The starting design is a 113-residue nanobody that sits against a mostly helical face of a tautomerase from Mycobacterium bohemicum.

Target sequence: MNSIGGVDNIDRGAHRAGAGPLQDEDVEANHVANYARKLSVSPLAARRSLTEADAMPLMRVTLTPGAFGDAQKARLVGALTEAACSAESVPDRPESRMRALVLLQELAPESFYSAGVSADAAVAGVFIDWQVSTGVLDGARKEQFAQDLQRAAESAADAPGDRMVVTSCVIHEVPEGQWAQNGAIRRLPEAASMAGFEHLTPIASHR

Starting nanobody: DVQLQASGGGSVQAGGSLRLSCVASQNLPDNSSLGWYRQVPGSQRERVALILRGITLYAGSVEGRFTISRDNAKNSIYLQMNNLKPEDSAVYYCRAVTLTIYWGQGTQVTVSS

Predicted complex (target, then binder):
Amino acid sequence: MNSIGGVDNIDRGAHRAGAGPLQDEDVEANHVANYARKLSVSPLAARRSLTEADAMPLMRVTLTPGAFGDAQKARLVGALTEAACSAESVPDRPESRMRALVLLQELAPESFYSAGVSADAAVAGVFIDWQVSTGVLDGARKEQFAQDLQRAAESAADAPGDRMVVTSCVIHEVPEGQWAQNGAIRRLPEAASMAGFEHLTPIASHR
Amino acid sequence: DVQLQASGGGSVQAGGSLRLSCVASQNLPDNSSLGWYRQVPGSQRERVALILRGITLYAGSVEGRFTISRDNAKNSIYLQMNNLKPEDSAVYYCRAVTLTIYWGQGTQVTVSS
Repeated sequence: MNSIGGVDNIDRGAHRAGAGPLQDEDVEANHVANYARKLSVSPLAARRSLTEADAMPLMRVTLTPGAFGDAQKARLVGALTEAACSAESVPDRPESRMRALVLLQELAPESFYSAGVSADAAVAGVFIDWQVSTGVLDGARKEQFAQDLQRAAESAADAPGDRMVVTSCVIHEVPEGQWAQNGAIRRLPEAASMAGFEHLTPIASHR
Repeated sequence: DVQLQASGGGSVQAGGSLRLSCVASQNLPDNSSLGWYRQVPGSQRERVALILRGITLYAGSVEGRFTISRDNAKNSIYLQMNNLKPEDSAVYYCRAVTLTIYWGQGTQVTVSS
């Protein structure tokens, strides 16, 4: 008899058997548990993943106005998340993948200019600032991401012939010691930096 | 729980074609990320192709030669591999990402000169 209130909670009712034993919780749904359920992770693993200062693909994505509807934004973000996880060798576990974050912003109308004139109607633009630790990406990974970005933008723009699809990604490599997450300075072990990211992150990431 | 069953591997001469299939035991949501990965001994598994809500991504080495597709009615994804090269020889794995991550068993592709 947890805090089922909305239609959304009812829609999940078919799979609510086995509610947690002693949380009285409150009732109020446990936001972490709900988030964890969406990602098929335990609430404890979700709390660790969200609070650990481990590697996290972090992209700020800026879209030109009017080029991507809500469905197109979701498609684009999904594809960019897959591309970033592949490029950074994020372990293929839900707990690790939940740390792949996209900060999505669409420019307001009349806020995108090319050659000094408003270009809203001419361009479907995707502009990315991608923060990544120094040593994680090599040239081949960067090239593959650039290809993935362009294909994702072209596919997500429903009417590509109406606007020119433009992509730009600036990769911001952050030196060790210059990135704070969740109250701690991020450190990359030397071996992970040299051998690639994937095989040294899982244990530290899950604590 | 979803099980993925991959098939269609085999031996073929360079320049030939193969079609891999992967059947899921249950419907997969429309927002699932479905793909093919490959691995040669001594190397890490690499992404070959991925499809997510109609967006397809390809490794640069296979672009133009391989095509990933999805058939929702059959709970299946496919990889059409044309103009195969010896360096395409690997074990191919299908993968589905929904609320969790599922892997199929591998299927061997061998391309001889």

All structures and binding effects here come from computational prediction, and none from a laboratory test. Numbering is sequential along each chain, not an antibody scheme, and all mutations are in the binder.

CDR2 lies across the target's helices, with binder I55 among several alanines and the backbone of T56 and Y58 hydrogen-bonding to target R151 and Q144, respectively. Framework residues R47 and E63 form salt bridges with target D148 and R151. CDR3 reaches the target loops around S40 and D92. Each mutant is built on the running best and compared with it, beginning with this design.

## Mutant 1: R95T and T100P

In CDR3, R95 forms salt bridges with target E82 and D92 while lying near the like-charged target R97, and T100 only grazes target S40 and P94. The predicted verdict is strongly destabilizing for binding. No reliable pose emerges. Losing the salt bridges or constraining the loop with proline could each be responsible.

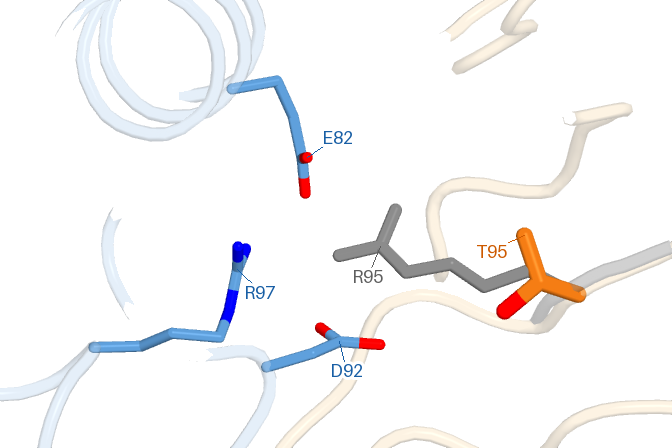
R95T is laid onto the earlier design's pose near target E82, D92 and R97, with the old side chain gray, the new one orange and target residues blue. The close-ups each come from a single predicted structure, whose polar contacts are dashed; the discussion ignores those that don't recur across predictions.

## Mutant 2: L99F and I101L

Also in CDR3, L99 rests against target K38 and makes a backbone hydrogen bond to target S40, while I101 contacts target D92, R93 and R97. The change seems to hurt predicted binding badly. The binder cannot be placed with confidence. Both mutations stay hydrophobic, so shape may be the problem.

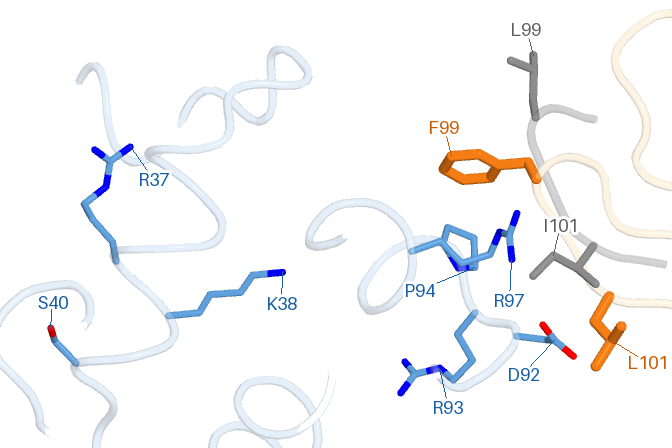
L99F and I101L are shown with target K38, S40, D92, R93 and R97.

## Mutant 3: L50H and L99Y

L50 in CDR2 leans on target E82, and L99 lies by target K38 and S40. With both mutations, the nanobody is predicted to bind far more loosely. There is no dependable pose to inspect. A second aromatic at 99 hints at crowding, though neither was tested alone.

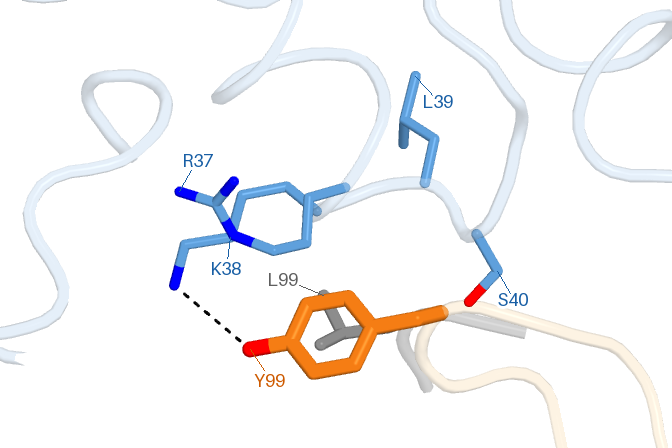
L99Y appears beside target R37, K38, L39 and S40.

## Mutant 4: S33N and L52Y

S33 in CDR1 hydrogen-bonds to target E82, and L52 in CDR2 sits against target G78. In this mutant, the binder's modelled hold is much weaker. Its placement is uncertain, but both side chains grow, and either might crowd the helix.

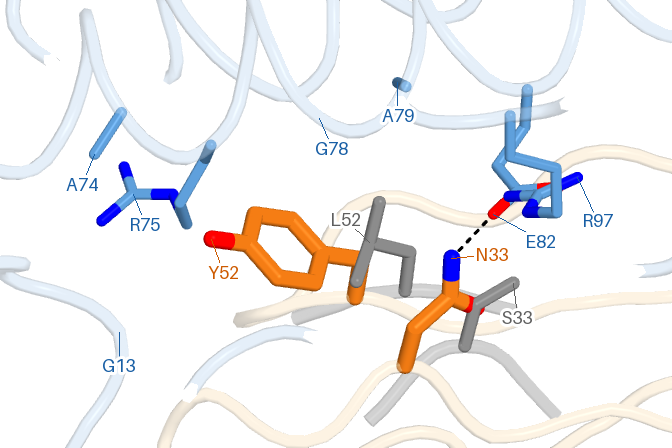
S33N and L52Y are shown with target R75, G78, A79 and E82.

## Mutant 5: T56W

T56 in CDR2 hydrogen-bonds to target R151 through both backbone and side chain. By the prediction, T56W probably impairs binding severely. No trustworthy pose results. Tryptophan removes the hydroxyl and adds a large ring, which plausibly disrupts that close pairing.

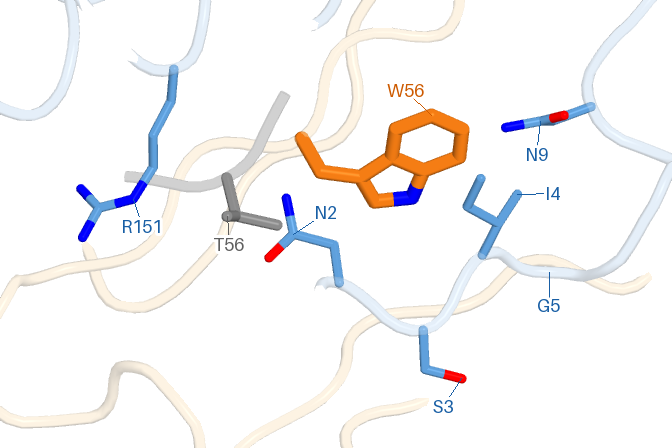
T56W is shown with target R151 and N-terminal residues including N2, S3 and I4.

## Mutant 6: L57K

L57 in CDR2 rests against target D148. The computed effect of lysine here is strongly destabilizing for binding, and the pose is unresolved. A positive charge near aspartate looks attractive, but the site may need leucine's nonpolar packing more than an ion pair.

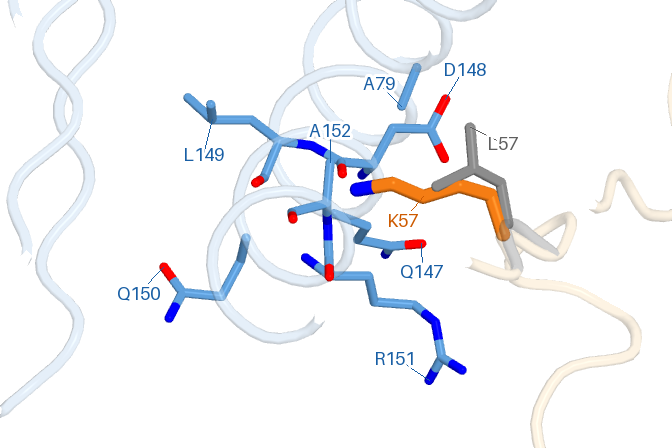
L57K is overlaid on the earlier pose among target A79, D148, R151 and A152.

## Mutant 7: L50M and Y58F

L50 touches target E82, while Y58 in CDR2 lies against target R151 and bonds through its backbone to target Q144. This pair seems to hurt predicted binding. M50 keeps target E82 and adds A79, and F58 retains both of tyrosine's interactions, so the contacts do not explain the decline.

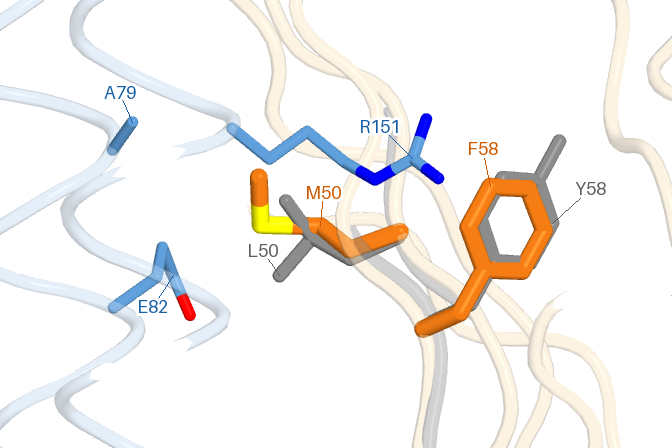
L50M and Y58F appear with target A79, E82 and R151.

## Mutant 8: L57R

The leucine against target D148 now becomes arginine. The nanobody is expected to bind much more loosely, and it finds no convincing pose. As with lysine, the cost of partly burying a long, charged side chain may outweigh any attraction to the aspartate.

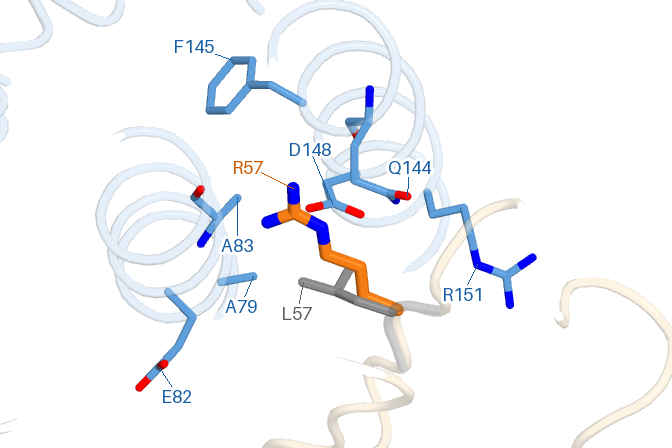
L57R is overlaid on the earlier pose near target E82, A83, D148 and R151.

## Mutant 9: R53D and I101K

R53 in CDR2 contacts target R75 and hydrogen-bonds to it through the backbone, while I101 lies against target D92, R93 and R97. The predicted hold is far weaker. Without a credible pose, the cause is unclear. Lysine near two target arginines could be unfavorable, but the charge reversal at 53 may also matter.

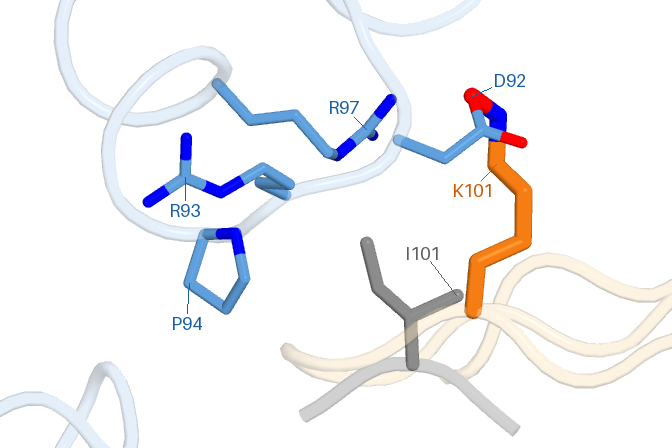
I101K is shown with target D92, R93, P94 and R97.

## Mutant 10: L57I

This mutation swaps the leucine beside target D148 for its isomer. L57I probably impairs binding greatly, according to the prediction, which gives no reliable placement. Charge cannot explain this result. Taken with lysine and arginine, it suggests that the site depends on leucine's shape, since isoleucine branches closer to the backbone.

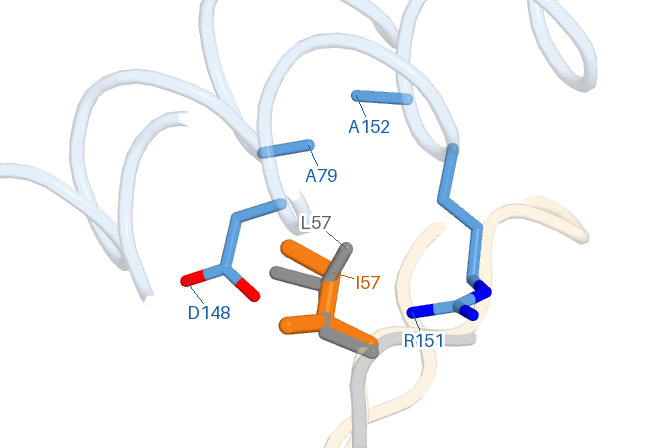
L57I appears among target A79, D148, R151 and A152.

## Mutant 11: L99G

L99, which touches target K38 and bonds through its backbone to target S40, loses its side chain. The predicted verdict is stabilizing for binding, and this becomes the running best.

G99 only brushes target K38, L39, S40 and P94, but binder T100 gains a hydrogen bond to target S40. Glycine's small size and flexibility may let CDR3 settle more comfortably, so that giving up one contact allows a neighbor to make another.

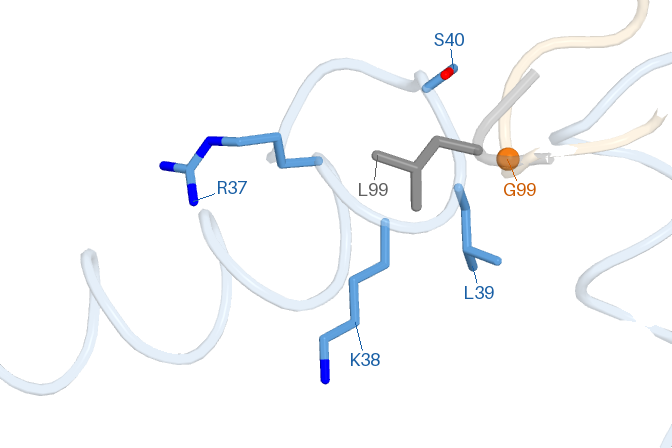
L99G is shown beside target R37, K38, L39 and S40.

## Mutant 12: L52R and R53N

On the G99 background, L52 rests on target G78 and R53 engages target R75. The change seems to help predicted binding, and both mutations are carried forward.

R52 keeps target G78 and adds packing and a salt bridge with target E82, despite the nearby positive charge of target R97. N53 preserves the contacts with target R75. Binder R95 gives up its bridge to E82, while binder T56 and Y58 regain contacts with target R151 seen in the starting model. The new salt bridge is a plausible source of the gain, although this pair does not separate the two mutations.

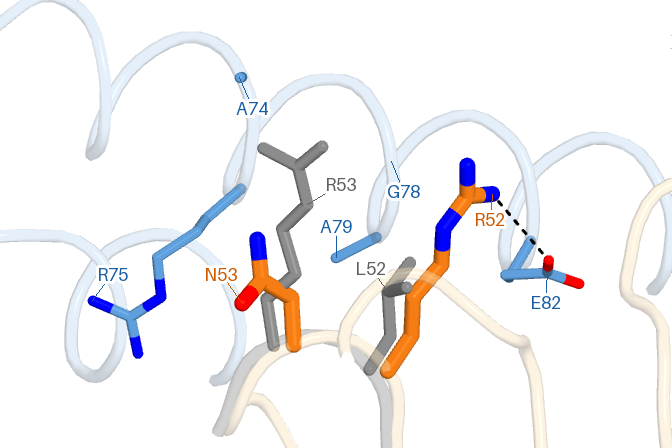
L52R and R53N are shown with target R75, G78, A79 and E82.

## Mutant 13: I55E and R95D

I55 nestles among target R75, A79, A152, S155 and A156, and R95 still bridges to target D92. With these mutations, modelled binding is far looser and the pose is indeterminate. Either could be costly, since E55 would put a charge in a largely nonpolar pocket and D95 would face another aspartate.

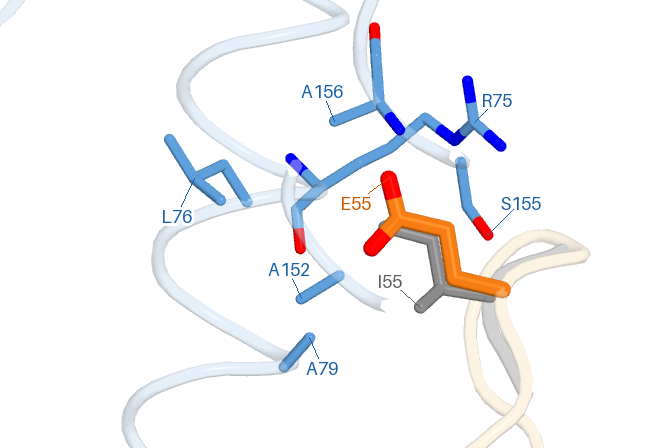
I55E is overlaid on the earlier pose among target R75, A79, A152, S155 and A156.

## Mutant 14: G99V

G99 makes only glancing contact with target L39, S40 and P94. With valine there, the computed hold is weaker. V99 restores the backbone hydrogen bond to target S40, yet glycine still does better, suggesting that room or flexibility matters more here than that bond.

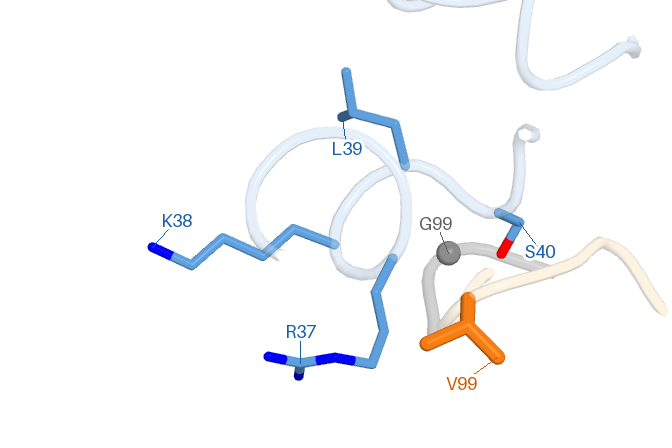
G99V appears beside target R37, K38, L39 and S40.

## Mutant 15: Y58V and T98I

Y58 contacts target Q144 and R151, and T98 in CDR3 just skims target K38. The prediction is that this pair probably improves binding, and both mutations join the running best.

V58 keeps the backbone bond to target Q144 and the packing against R151, so neither requires a ring. I98 only grazes target S40, and binder L57 gains contact with target E82. A small shift in seating may explain the gain, but neither mutation can be credited alone.

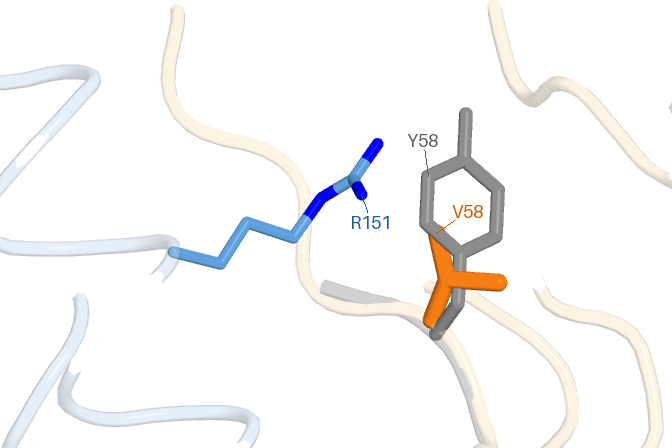
Y58V is shown with target R151.

## Mutant 16: R52A

R52 lies against target G78 and forms a salt bridge with target E82. Trimming it to alanine is predicted to be strongly destabilizing for binding.

A52 touches target A79 and E82. Binder R95 recovers its bridge to E82, and binder N53 bonds to the backbone of target A74. However, T56 loses a hydrogen bond to target R151, and L57 loses target E82 and A83. This single mutation suggests that arginine's reach and charge help seat the rest of CDR2.

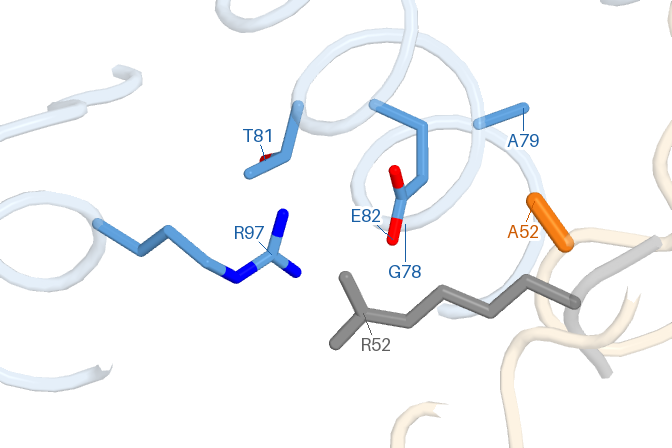
R52A is shown with target G78, A79, T81, E82 and R97.

## Mutant 17: I55W and G99L

I55 fills the alanine-rich pocket, while G99 lightly touches the target around S40. The change seems to hurt predicted binding severely, leaving no dependable pose. Tryptophan may overfill the pocket, and leucine at 99 has already fared worse than glycine, so both could contribute.

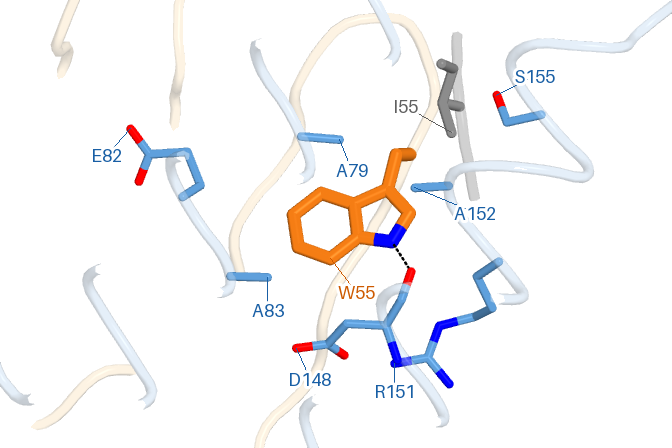
I55W appears among target A79, E82, A83, R151, A152 and S155.

## The resulting design and what the target wants

The overall best is mutant 15, carrying L52R, R53N, Y58V, T98I and L99G. It is predicted to bind far better than the starting design, with a confidently modelled interface.

Final sequence: DVQLQASGGGSVQAGGSLRLSCVASQNLPDNSSLGWYRQVPGSQRERVALIRNGITLVAGSVEGRFTISRDNAKNSIYLQMNNLKPEDSAVYYCRAVIGTIYWGQGTQVTVSS

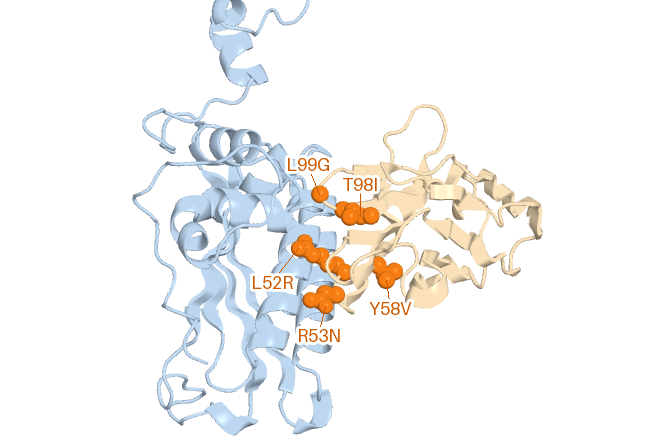
The final complex has the target in pale blue, the binder in pale orange and side chains that differ from the start as orange spheres.

The predictions favor a closely fitted CDR2. The clearest evidence, from single mutations, supports arginine at 52 to pair with target E82, threonine at 56 to hydrogen-bond with target R151, and leucine specifically at 57. A medium-sized hydrophobe appears to suit 55, though its replacements were tested only in pairs. Asparagine at 53 and valine at 58 are accommodated.

Around that core, the best model keeps binder S33 and L50 on target E82, along with the framework salt bridges from R47 and E63, which were never mutated. In CDR3, the predictions favor glycine at 99 and, less certainly, keeping R95 opposite target D92 and I101 against the same target loop.

They argue against charge or altered branching at 57, a bulky ring at 56, truncation at 52 and larger side chains at 99. With the caution due to paired mutations, they also disfavor charge or bulk at 55 and loss of the positive charge at 95.